The binder covers a patch of mycoredoxin, a small bacterial redox protein, where the loop carrying the Cys-Pro-Asp-Cys motif runs into a helix and neighboring loops complete the surface. The patch mixes exposed aromatic and aliphatic groups with charged side chains of both signs. The binder is an antibody Fv, with heavy chain HC and light chain LC. Every structure and every outcome here is computed, and no experiment stands behind any of them.

Target, mycoredoxin: MSEEIIMYGTTWCPDCYRAKSFLKSRGISFKWIDIAVDPAATTEVERINKGNRSVPTIVFPDGSILVEPSNSELEKKLQSGT
Starting binder, HC then LC: VH: QVQLVQSGAEVKKPGASVKVSCKASGYPNKDFYITWVRQAPGQGLEWMGWIDSFNGKANYAQRLQGRVTMTTDTSTSTAYMELRSLRSDDTAVYYCARGTGEDDDDDDIFLDPWGQGTLVTVSS VL: DIQMTQSPSSLSASVGDRVTITCRASQSIDEFLNWYQQKPGKAPKLLISAASNLHSGVPSRFSGSGSGTDFTLTISSLQPDDFATYYCQQIYSKEFTFGQGTKLEIK

Predicted complex (target, then binder):
Amino acid sequence: MSEEIIMYGTTWCPDCYRAKSFLKSRGISFKWIDIAVDPAATTEVERINKGNRSVPTIVFPDGSILVEPSNSELEKKLQSGT
Amino acid sequence: QVQLVQSGAEVKKPGASVKVSCKASGYPNKDFYITWVRQAPGQGLEWMGWIDSFNGKANYAQRLQGRVTMTTDTSTSTAYMELRSLRSDDTAVYYCARGTGEDDDDDDIFLDPWGQGTLVTVSS
Amino acid sequence: DIQMTQSPSSLSASVGDRVTITCRASQSIDEFLNWYQQKPGKAPKLLISAASNLHSGVPSRFSGSGSGTDFTLTISSLQPDDFATYYCQQIYSKEFTFGQGTKLEIK
């Protein structure tokens, strides 16, 4: 099992930029995967999202997943796991 | 150098629809992100939404929800914005702008370049 | 939704003046703030991204600062080309709202 947060996204995605910057500003480390250049990762995102390329898709160490979250939704998730 | 060229000015009656196009030129790029912004005469900039061609995802301003549709045609590098049920207060210049970000340690996103604007006039 | 309030709404200044324009967010937006310049009849032009990053080709007399809720655009020595309307934009939330604009006029 992964001990780190995994974020799937693309480099031009505004929601990915926002989520990435939010985690960085709180000192939270994560693994970034650019699915636009990784066909296997694109397939995994589509599997998680029932065929959709929904980004960001964020996988947490407890196995829970947030898809296209707001910063408020991210904050709530991080607070519940603190 | 990427340029965004928009379709020409439109005159519409209340209740009609308008569809504005935004064609990227310079480099063929299958995947792009386009933001739409409008500006009523003498007013400020109003963000309308964006469309990501990679996944077909669009995100719209809440007060336009239900009246706006943004689409792309990656084969022609063209984005479209359709606004339905037009009202006189929809009279504005409509801009498209390409979202971009730096690839290095600065993960900032901004709008550059912008299209030339498309005037849509809604009059009864 | 995050409201962006610019101050002042307009100001008059002379060539050579130092000009300061502020932008206030209704909640913290970290550094997710861009500044644009718009001249009449033209599309906006990016000046500053991420609150303080000067965009390529923008004169060094422009600078940005701030984080959280309070942001400042500064022109250190006003030039004739700088008379325009200036907008801030937040990209923190899902709706990338603009400030109402600040019109900078020649005195």

Numbering runs sequentially along each chain. In the starting model, HC Phe54 packs against target Thr10, Trp12, Ile35, Ala36 and Arg53. HC Lys57 forms salt bridges with target Asp15 and Glu68, HC Asp107 pairs with Lys24, and LC Asp30 pairs with Arg26. LC Phe32, Ile91 and Phe96 cover target Tyr17, Ser21 and Pro14. This start is the first reference; each variant is compared with the reference of its moment and replaces it only if predicted to be better.

What happens when HC D108Y, HC I109Q and LC S93N are made together?

Prediction: the variant underperforms in silico, and the reference stays. In the reference, HC Ile109 packs on target Tyr17, HC Asp108 only grazes it, and the backbone of LC Ser93 hydrogen-bonds to Arg18. The model settles on no reliable placement for the new trio, so the contacts can't show which replacement does the harm.

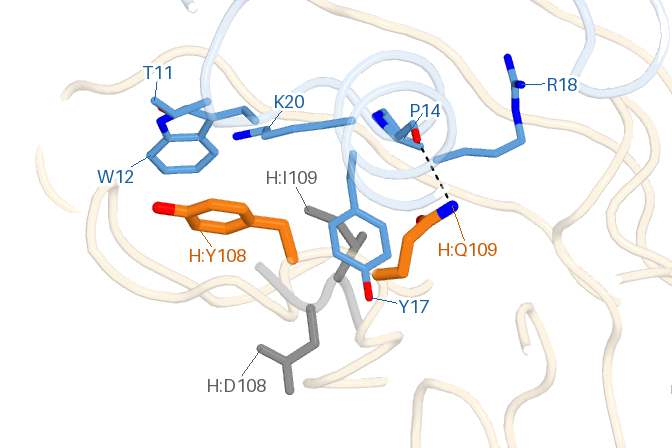
HC I109Q and D108Y near target Trp12, Pro14, Tyr17 and Arg18, with the old side chains gray, the new ones orange and the target's residues blue. Throughout, dashed lines are the polar contacts of just the one model drawn; the text goes by what most predictions agree on, which may be fewer bonds.

Does LC Tyr92 need its ring? The variant is LC Y92Q.

Prediction: the effect is neutral, and the reference stays. Tyr92 packs on target Asn71, and Gln92 does not. The hydrogen bond from the residue's backbone to Arg18 survives, probably because it doesn't depend on the side chain. Elsewhere, HC Ile109 gains packing on Trp12 while HC Lys57 loses packing on Glu68.

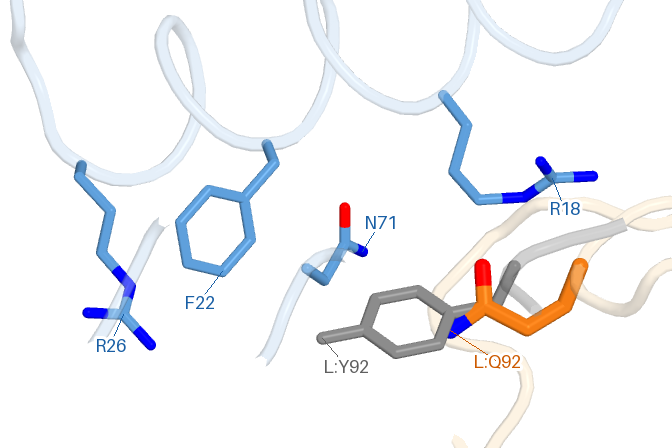
LC Y92Q beside target Arg18, Phe22, Arg26 and Asn71.

What if HC K57R, HC I109G and LC F32D arrive as a set?

Prediction: the calculation sees no real difference, and the reference stays. HC Arg57 keeps the salt bridge with target Glu68 but not the one with Asp15. HC Gly109 merely skims Tyr17, where Ile109 packs. LC Phe32 packs on Tyr17 and Ser21; Asp32 instead hydrogen-bonds to Ser21. New polar contacts, including one from LC Asp30 to Ser25, may offset the lost packing and the lost backbone bonds to Arg18.

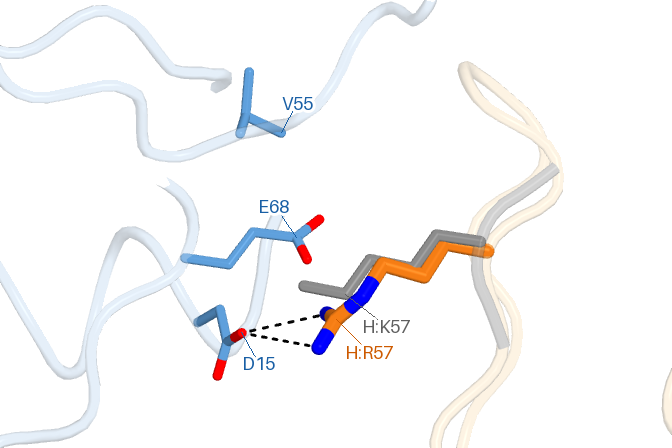
HC K57R facing target Asp15, Val55 and Glu68.

Can methionine stand in for HC Phe54? The variant pairs HC F54M with HC D108F.

Prediction: it is strongly disfavored by the calculation, and the reference stays. Phe54 sits among target Thr10, Trp12, Ile35, Ala36 and Arg53, whereas Asp108 has only a marginal contact with Tyr17. No dependable new arrangement emerges. Methionine is hydrophobic but not aromatic, which may matter at 54, though the pairing leaves the cause open.

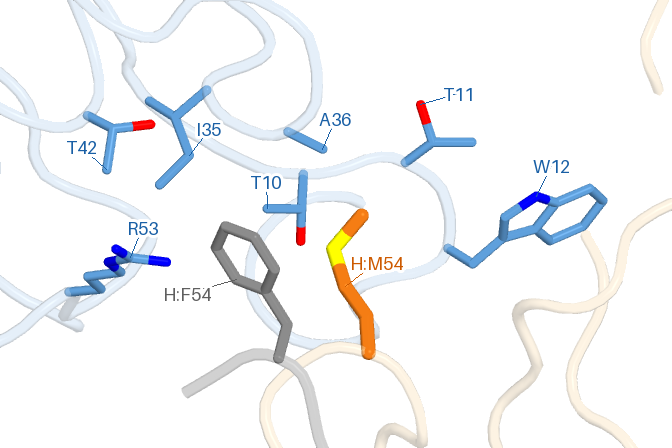
HC F54M among target Thr10, Trp12, Ile35, Ala36 and Arg53.

What do HC F54V, HC K57I and LC S93D do together?

Prediction: the effect is negative, and the reference stays. HC Val54 holds no lasting contact with the target. HC Ile57 only brushes Arg53, Ser54 and Glu68; being uncharged, it cannot replace lysine's salt bridges with Asp15 and Glu68. LC Asp93 hovers near Arg18 without the former backbone hydrogen bond. HC Asn55 also lets go of Arg53, and HC Asp107 of Lys24. The three replacements share the blame.

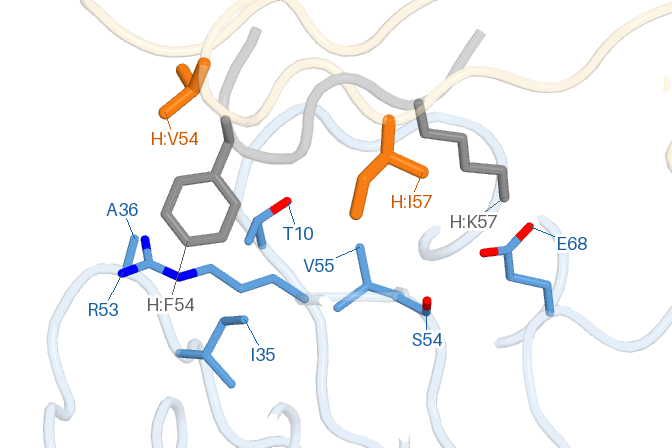
HC F54V and K57I near target Ile35, Ala36, Arg53 and Glu68.

How does the interface take HC F54I, HC D107A and LC D30E?

Prediction: this variant falls far behind in silico, and the reference stays. In the reference, HC Phe54 packs broadly, HC Asp107 pairs with target Lys24, and LC Asp30 pairs with Arg26. Alanine removes the charge facing Lys24, while glutamate keeps the charge at LC 30. With no trustworthy placement for the new side chains, the loss can't be assigned.

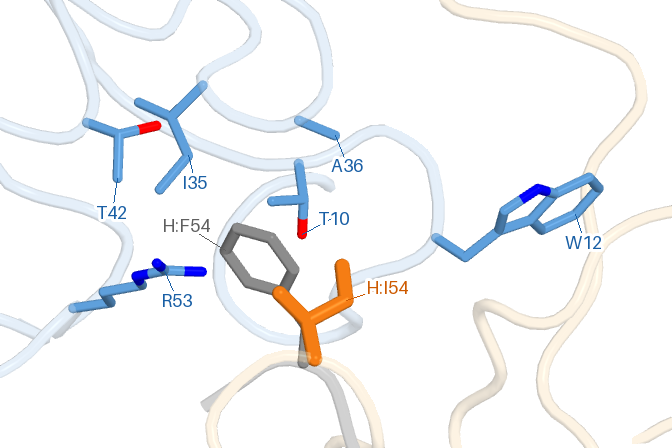
HC F54I near target Thr10, Trp12, Ile35, Ala36 and Arg53.

What follows from HC D31Y, HC N55T and LC Y92F?

Prediction: the effect is positive, and the variant becomes the reference. The contacts don't plainly say why. HC Asp31 packs on target Trp12, yet Tyr31 only grazes Ala36 and Arg53. HC Thr55 still packs on Arg53 but lacks asparagine's hydrogen bond to its backbone. LC Phe92 keeps its own backbone hydrogen bond to Arg18 and loses packing on Asn71. Meanwhile HC Ile109 and LC Phe96 gain packing on Trp12, which may help. No single replacement can claim the gain.

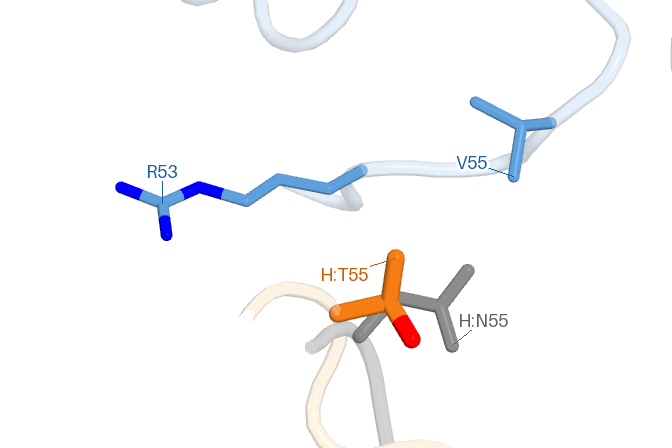
HC N55T beside target Arg53 and Val55.

What if HC F54T is made alone?

Prediction: it is heavily disfavored by the calculation, and the reference stays. Phe54 now packs on target Thr10, Ile35, Ala36, Thr42 and Arg53, and its backbone hydrogen-bonds to Arg53. Thr54 keeps packing only on Thr10 and Ala36. A smaller, more polar side chain probably fills this greasy site poorly, and a new hydrogen bond from HC Asp52 to Thr10 does not compensate.

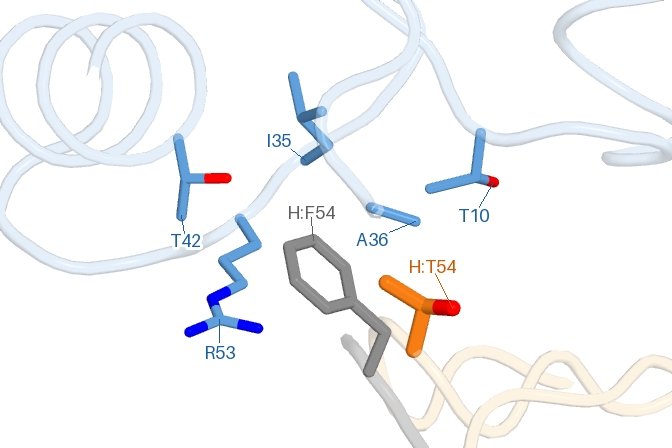
HC F54T near target Thr10, Ile35, Ala36, Thr42 and Arg53.

Can the heavy chain absorb W50Y, F54P and I109T at once?

Prediction: the effect is strongly negative, and the reference stays. HC Trp50 packs on target Trp12, HC Phe54 fills its usual site, and HC Ile109 packs on Trp12 and Tyr17. The new side chains have no reliable modelled positions. Proline lacks phenylalanine's aromatic ring, a likely handicap at 54, but the other two replacements may contribute.

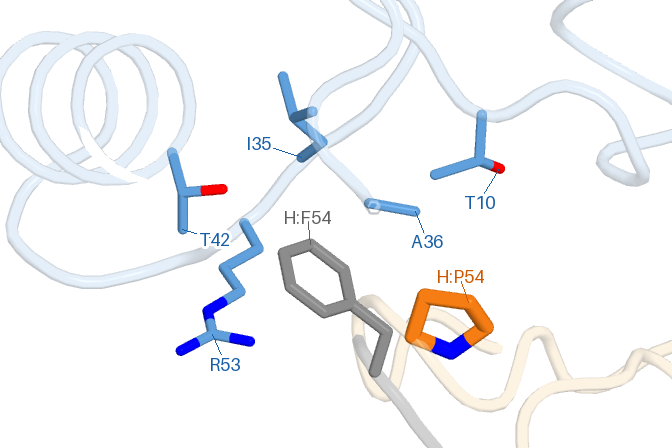
HC F54P near target Thr10, Ile35, Ala36, Thr42 and Arg53.

Does LC 32 prefer an aliphatic side chain to an aromatic one? The variant is LC F32I.

Prediction: it outperforms the reference in silico and takes its place. Phe32 packs on target Tyr17, Arg18 and Ser21; Ile32 keeps Tyr17 and Arg18 but gives up Ser21. LC Phe92 gains packing on Arg18. The smaller hydrophobic side chain may simply fit better beside its neighbors, since the contacts themselves change little.

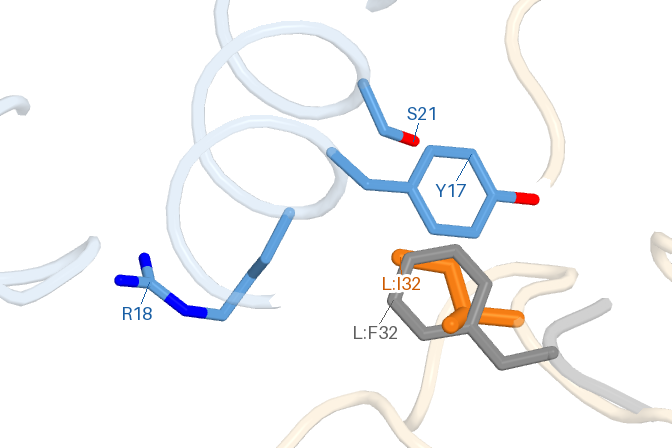
LC F32I against target Tyr17, Arg18 and Ser21.

What do three serines do, as HC D103S, HC D104S and LC F96S?

Prediction: the variant is disfavored by the calculation, and the reference stays. HC Asp103 lies near target Asp34, a like charge, and serine removes that repulsion; HC 104 has no steady contact before or after. LC Phe96, however, packs on Pro14, and Ser96 does not. Loss of that hydrophobic contact is a plausible cause, though not an isolated one.

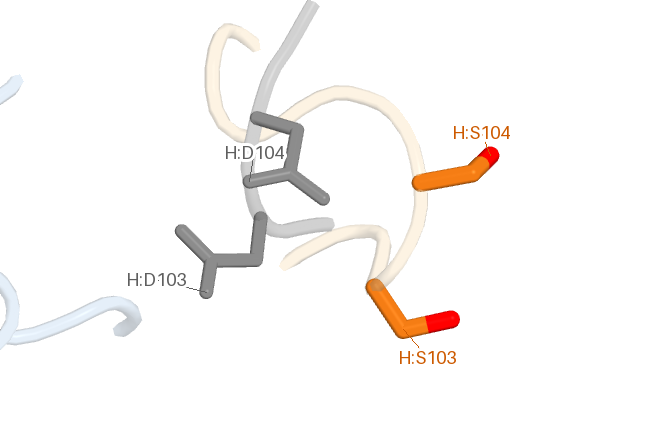
HC D103S and D104S, with the old binder laid onto the new pose and no target residue close enough to draw.

Is leucine enough at HC 54? The variant is HC F54L alone.

Prediction: the effect is negative, and the reference stays. Leu54 still packs on target Ile35, Ala36 and Arg53 and keeps the backbone hydrogen bond to Arg53, but it loses Thr10. HC Asp105 also loses a backbone hydrogen bond to Lys24. Leucine retains the hydrophobic character but not the flat ring, which likely accounts for part of the cost.

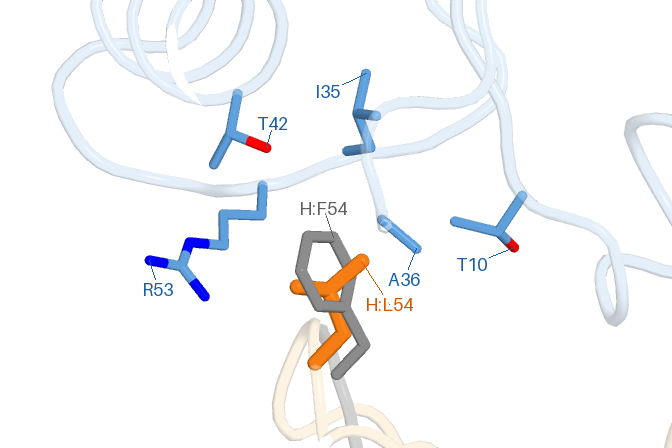
HC F54L near target Thr10, Ile35, Ala36, Thr42 and Arg53.

Is there room for a side chain at HC 99? The variant is HC G99T.

Prediction: it underperforms in silico, and the reference stays. Gly99 lightly touches target Trp12; Thr99 lightly touches Trp12 and Pro14. HC Asp52 and Phe54 gain contact with Trp12, but LC Ile32 and Phe92 both lose packing on Arg18. The added bulk may disturb the fit.

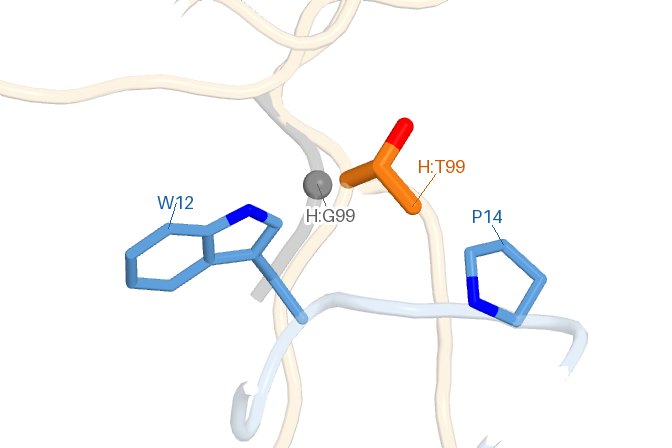
HC G99T beside target Trp12 and Pro14.

What if HC Y33A comes with LC E31D?

Prediction: the effect is positive, and the variant becomes the reference. The binder shifts on the target. HC Tyr33 packs on Trp12, while the smaller Ala33 packs on both Trp12 and Pro14. HC Tyr31 now packs on Trp12, HC Trp50 reaches Asp15, and HC Asp52 hydrogen-bonds to Trp12. Those gains accompany the loss of HC Ile109's packing on Pro14 and Tyr17. LC 31 stays marginal, moving from Ser21 to Ser25. Alanine may let the heavy chain sit closer, but the pair is not separated.

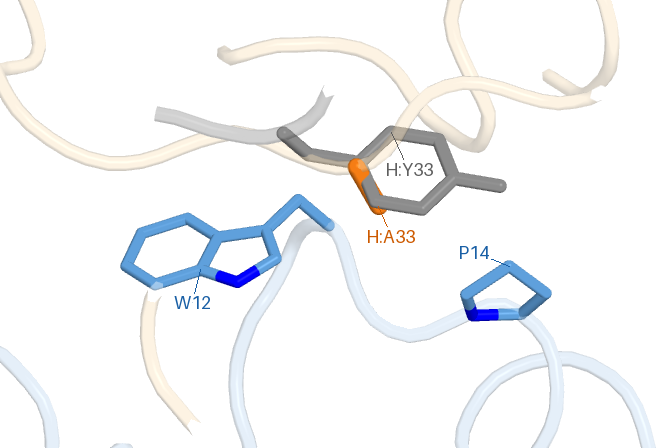
HC Y33A beside target Trp12 and Pro14.

How do HC G56R, LC I91A and LC F96G fare together?

Prediction: the calculation disfavors them strongly, and the reference stays. HC 56 makes no steady contact either way. LC Ile91 packs on target Tyr17 and Arg18, but Ala91 only grazes Arg18. LC Phe96 packs on Pro14 and Arg18, but Gly96 touches nothing steadily. The loss of hydrophobic surface on the light chain is the likeliest reason.

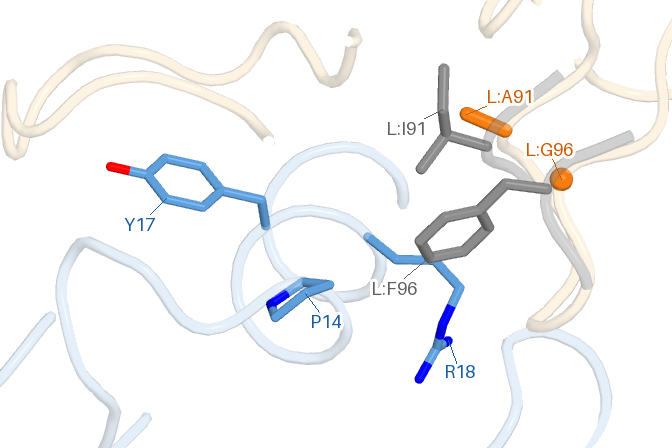
LC I91A and F96G near target Pro14, Tyr17 and Arg18.

What happens when HC F54L is joined by LC I91A?

Prediction: the variant trails the reference by a wide margin in silico, and the reference stays. HC Leu54 gives up target Thr10 and Trp12 but keeps Ile35, Ala36 and Arg53. LC Ala91 loses Tyr17 and Arg18, skimming Pro14 instead. The pose moves, and HC Trp50 loses Asp15. Both replacements shrink hydrophobic side chains, which probably weakens the packing.

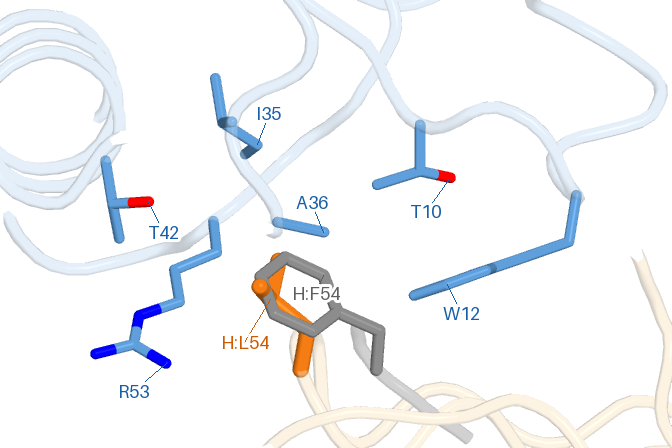
HC F54L near target Thr10, Trp12, Ile35, Ala36 and Arg53, in the variant with LC I91A.

Does adding HC E102S to HC F54L and LC I91A alter the picture?

Prediction: the effect is again strongly negative against the reference, which stays. HC 102 grazes target Thr11 as glutamate and as serine, so it offers little explanation. Leu54 and Ala91 show the same losses as before, and HC Thr100 no longer packs on Trp12.

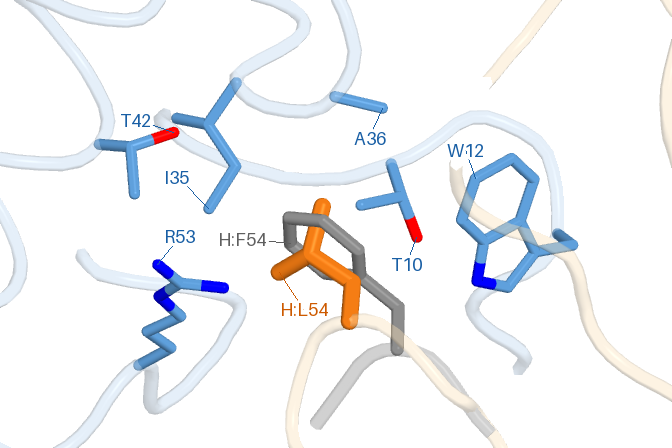
HC F54L near target Thr10, Trp12, Ile35, Ala36 and Arg53, in the variant with HC E102S and LC I91A.

And HC F54L by itself on this reference?

Prediction: the effect is negative, and the reference stays. Leu54 again loses target Thr10 and Trp12, and the pose shifts, costing HC Ala33 its contact with Pro14 and HC Trp50 its contact with Asp15. The drop is smaller than with LC I91A added, which suggests that Ile91 matters in its own right.

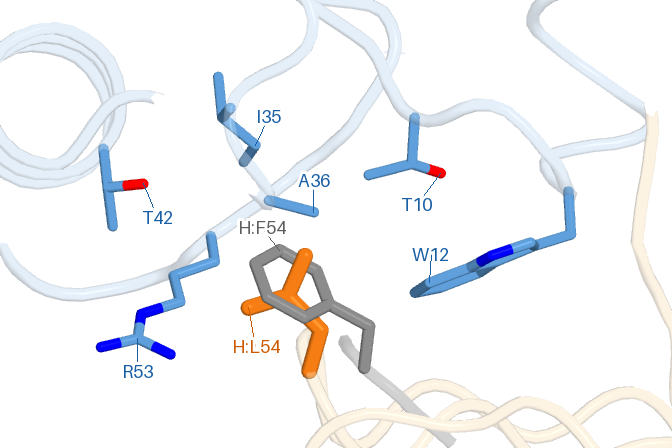
HC F54L alone near target Thr10, Trp12, Ile35, Ala36 and Arg53.

The overall best is therefore the variant that brought in HC Y33A and LC E31D. It also carries HC D31Y, HC N55T, LC Y92F and LC F32I, and is predicted to be far better than the start.

Best binder, HC then LC: VH: QVQLVQSGAEVKKPGASVKVSCKASGYPNKYFAITWVRQAPGQGLEWMGWIDSFTGKANYAQRLQGRVTMTTDTSTSTAYMELRSLRSDDTAVYYCARGTGEDDDDDDIFLDPWGQGTLVTVSS VL: DIQMTQSPSSLSASVGDRVTITCRASQSIDDILNWYQQKPGKAPKLLISAASNLHSGVPSRFSGSGSGTDFTLTISSLQPDDFATYYCQQIFSKEFTFGQGTKLEIK

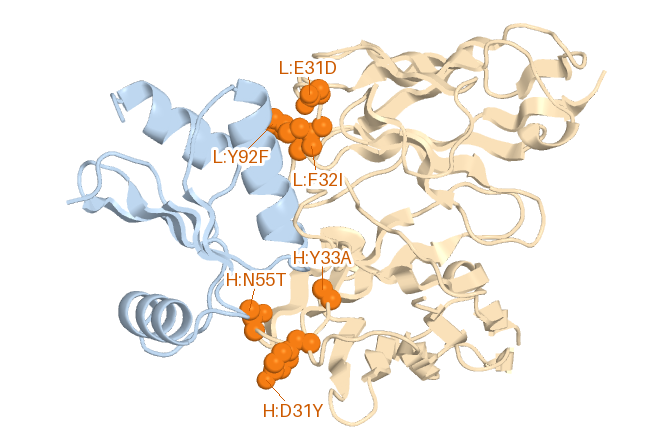
The whole complex, target pale blue and binder pale orange, with side chains that differ from the start as orange spheres.

What does this target want? The predictions favor a large aromatic side chain at HC 54, set among target Thr10, Trp12, Ile35, Ala36 and Arg53. Leucine and threonine each lose on their own there, and methionine, valine, isoleucine and proline appear only in losing combinations. On the light chain, isoleucine suits 32, and isoleucine at 91 is worth keeping against Tyr17 and Arg18. Phenylalanine at 96 looks useful against Pro14, though serine and glycine were tried there only in company.

Around this hydrophobic core, charge should be matched. A basic side chain at HC 57 suits Asp15 and Glu68; arginine appears in a neutral set, uncharged isoleucine in a losing one. Acidic HC Asp107 and LC Asp30 face Lys24 and Arg26, but their value is not isolated. Small residues look best at HC 99, where threonine alone hurts, and perhaps at HC 33, where alanine arrives in a favored pair. LC 92 is more forgiving, since much of its contact comes from its backbone. Above all, the predictions advise against trimming HC Phe54 or LC Ile91, and against trading matched charges for neutral side chains without a clear gain.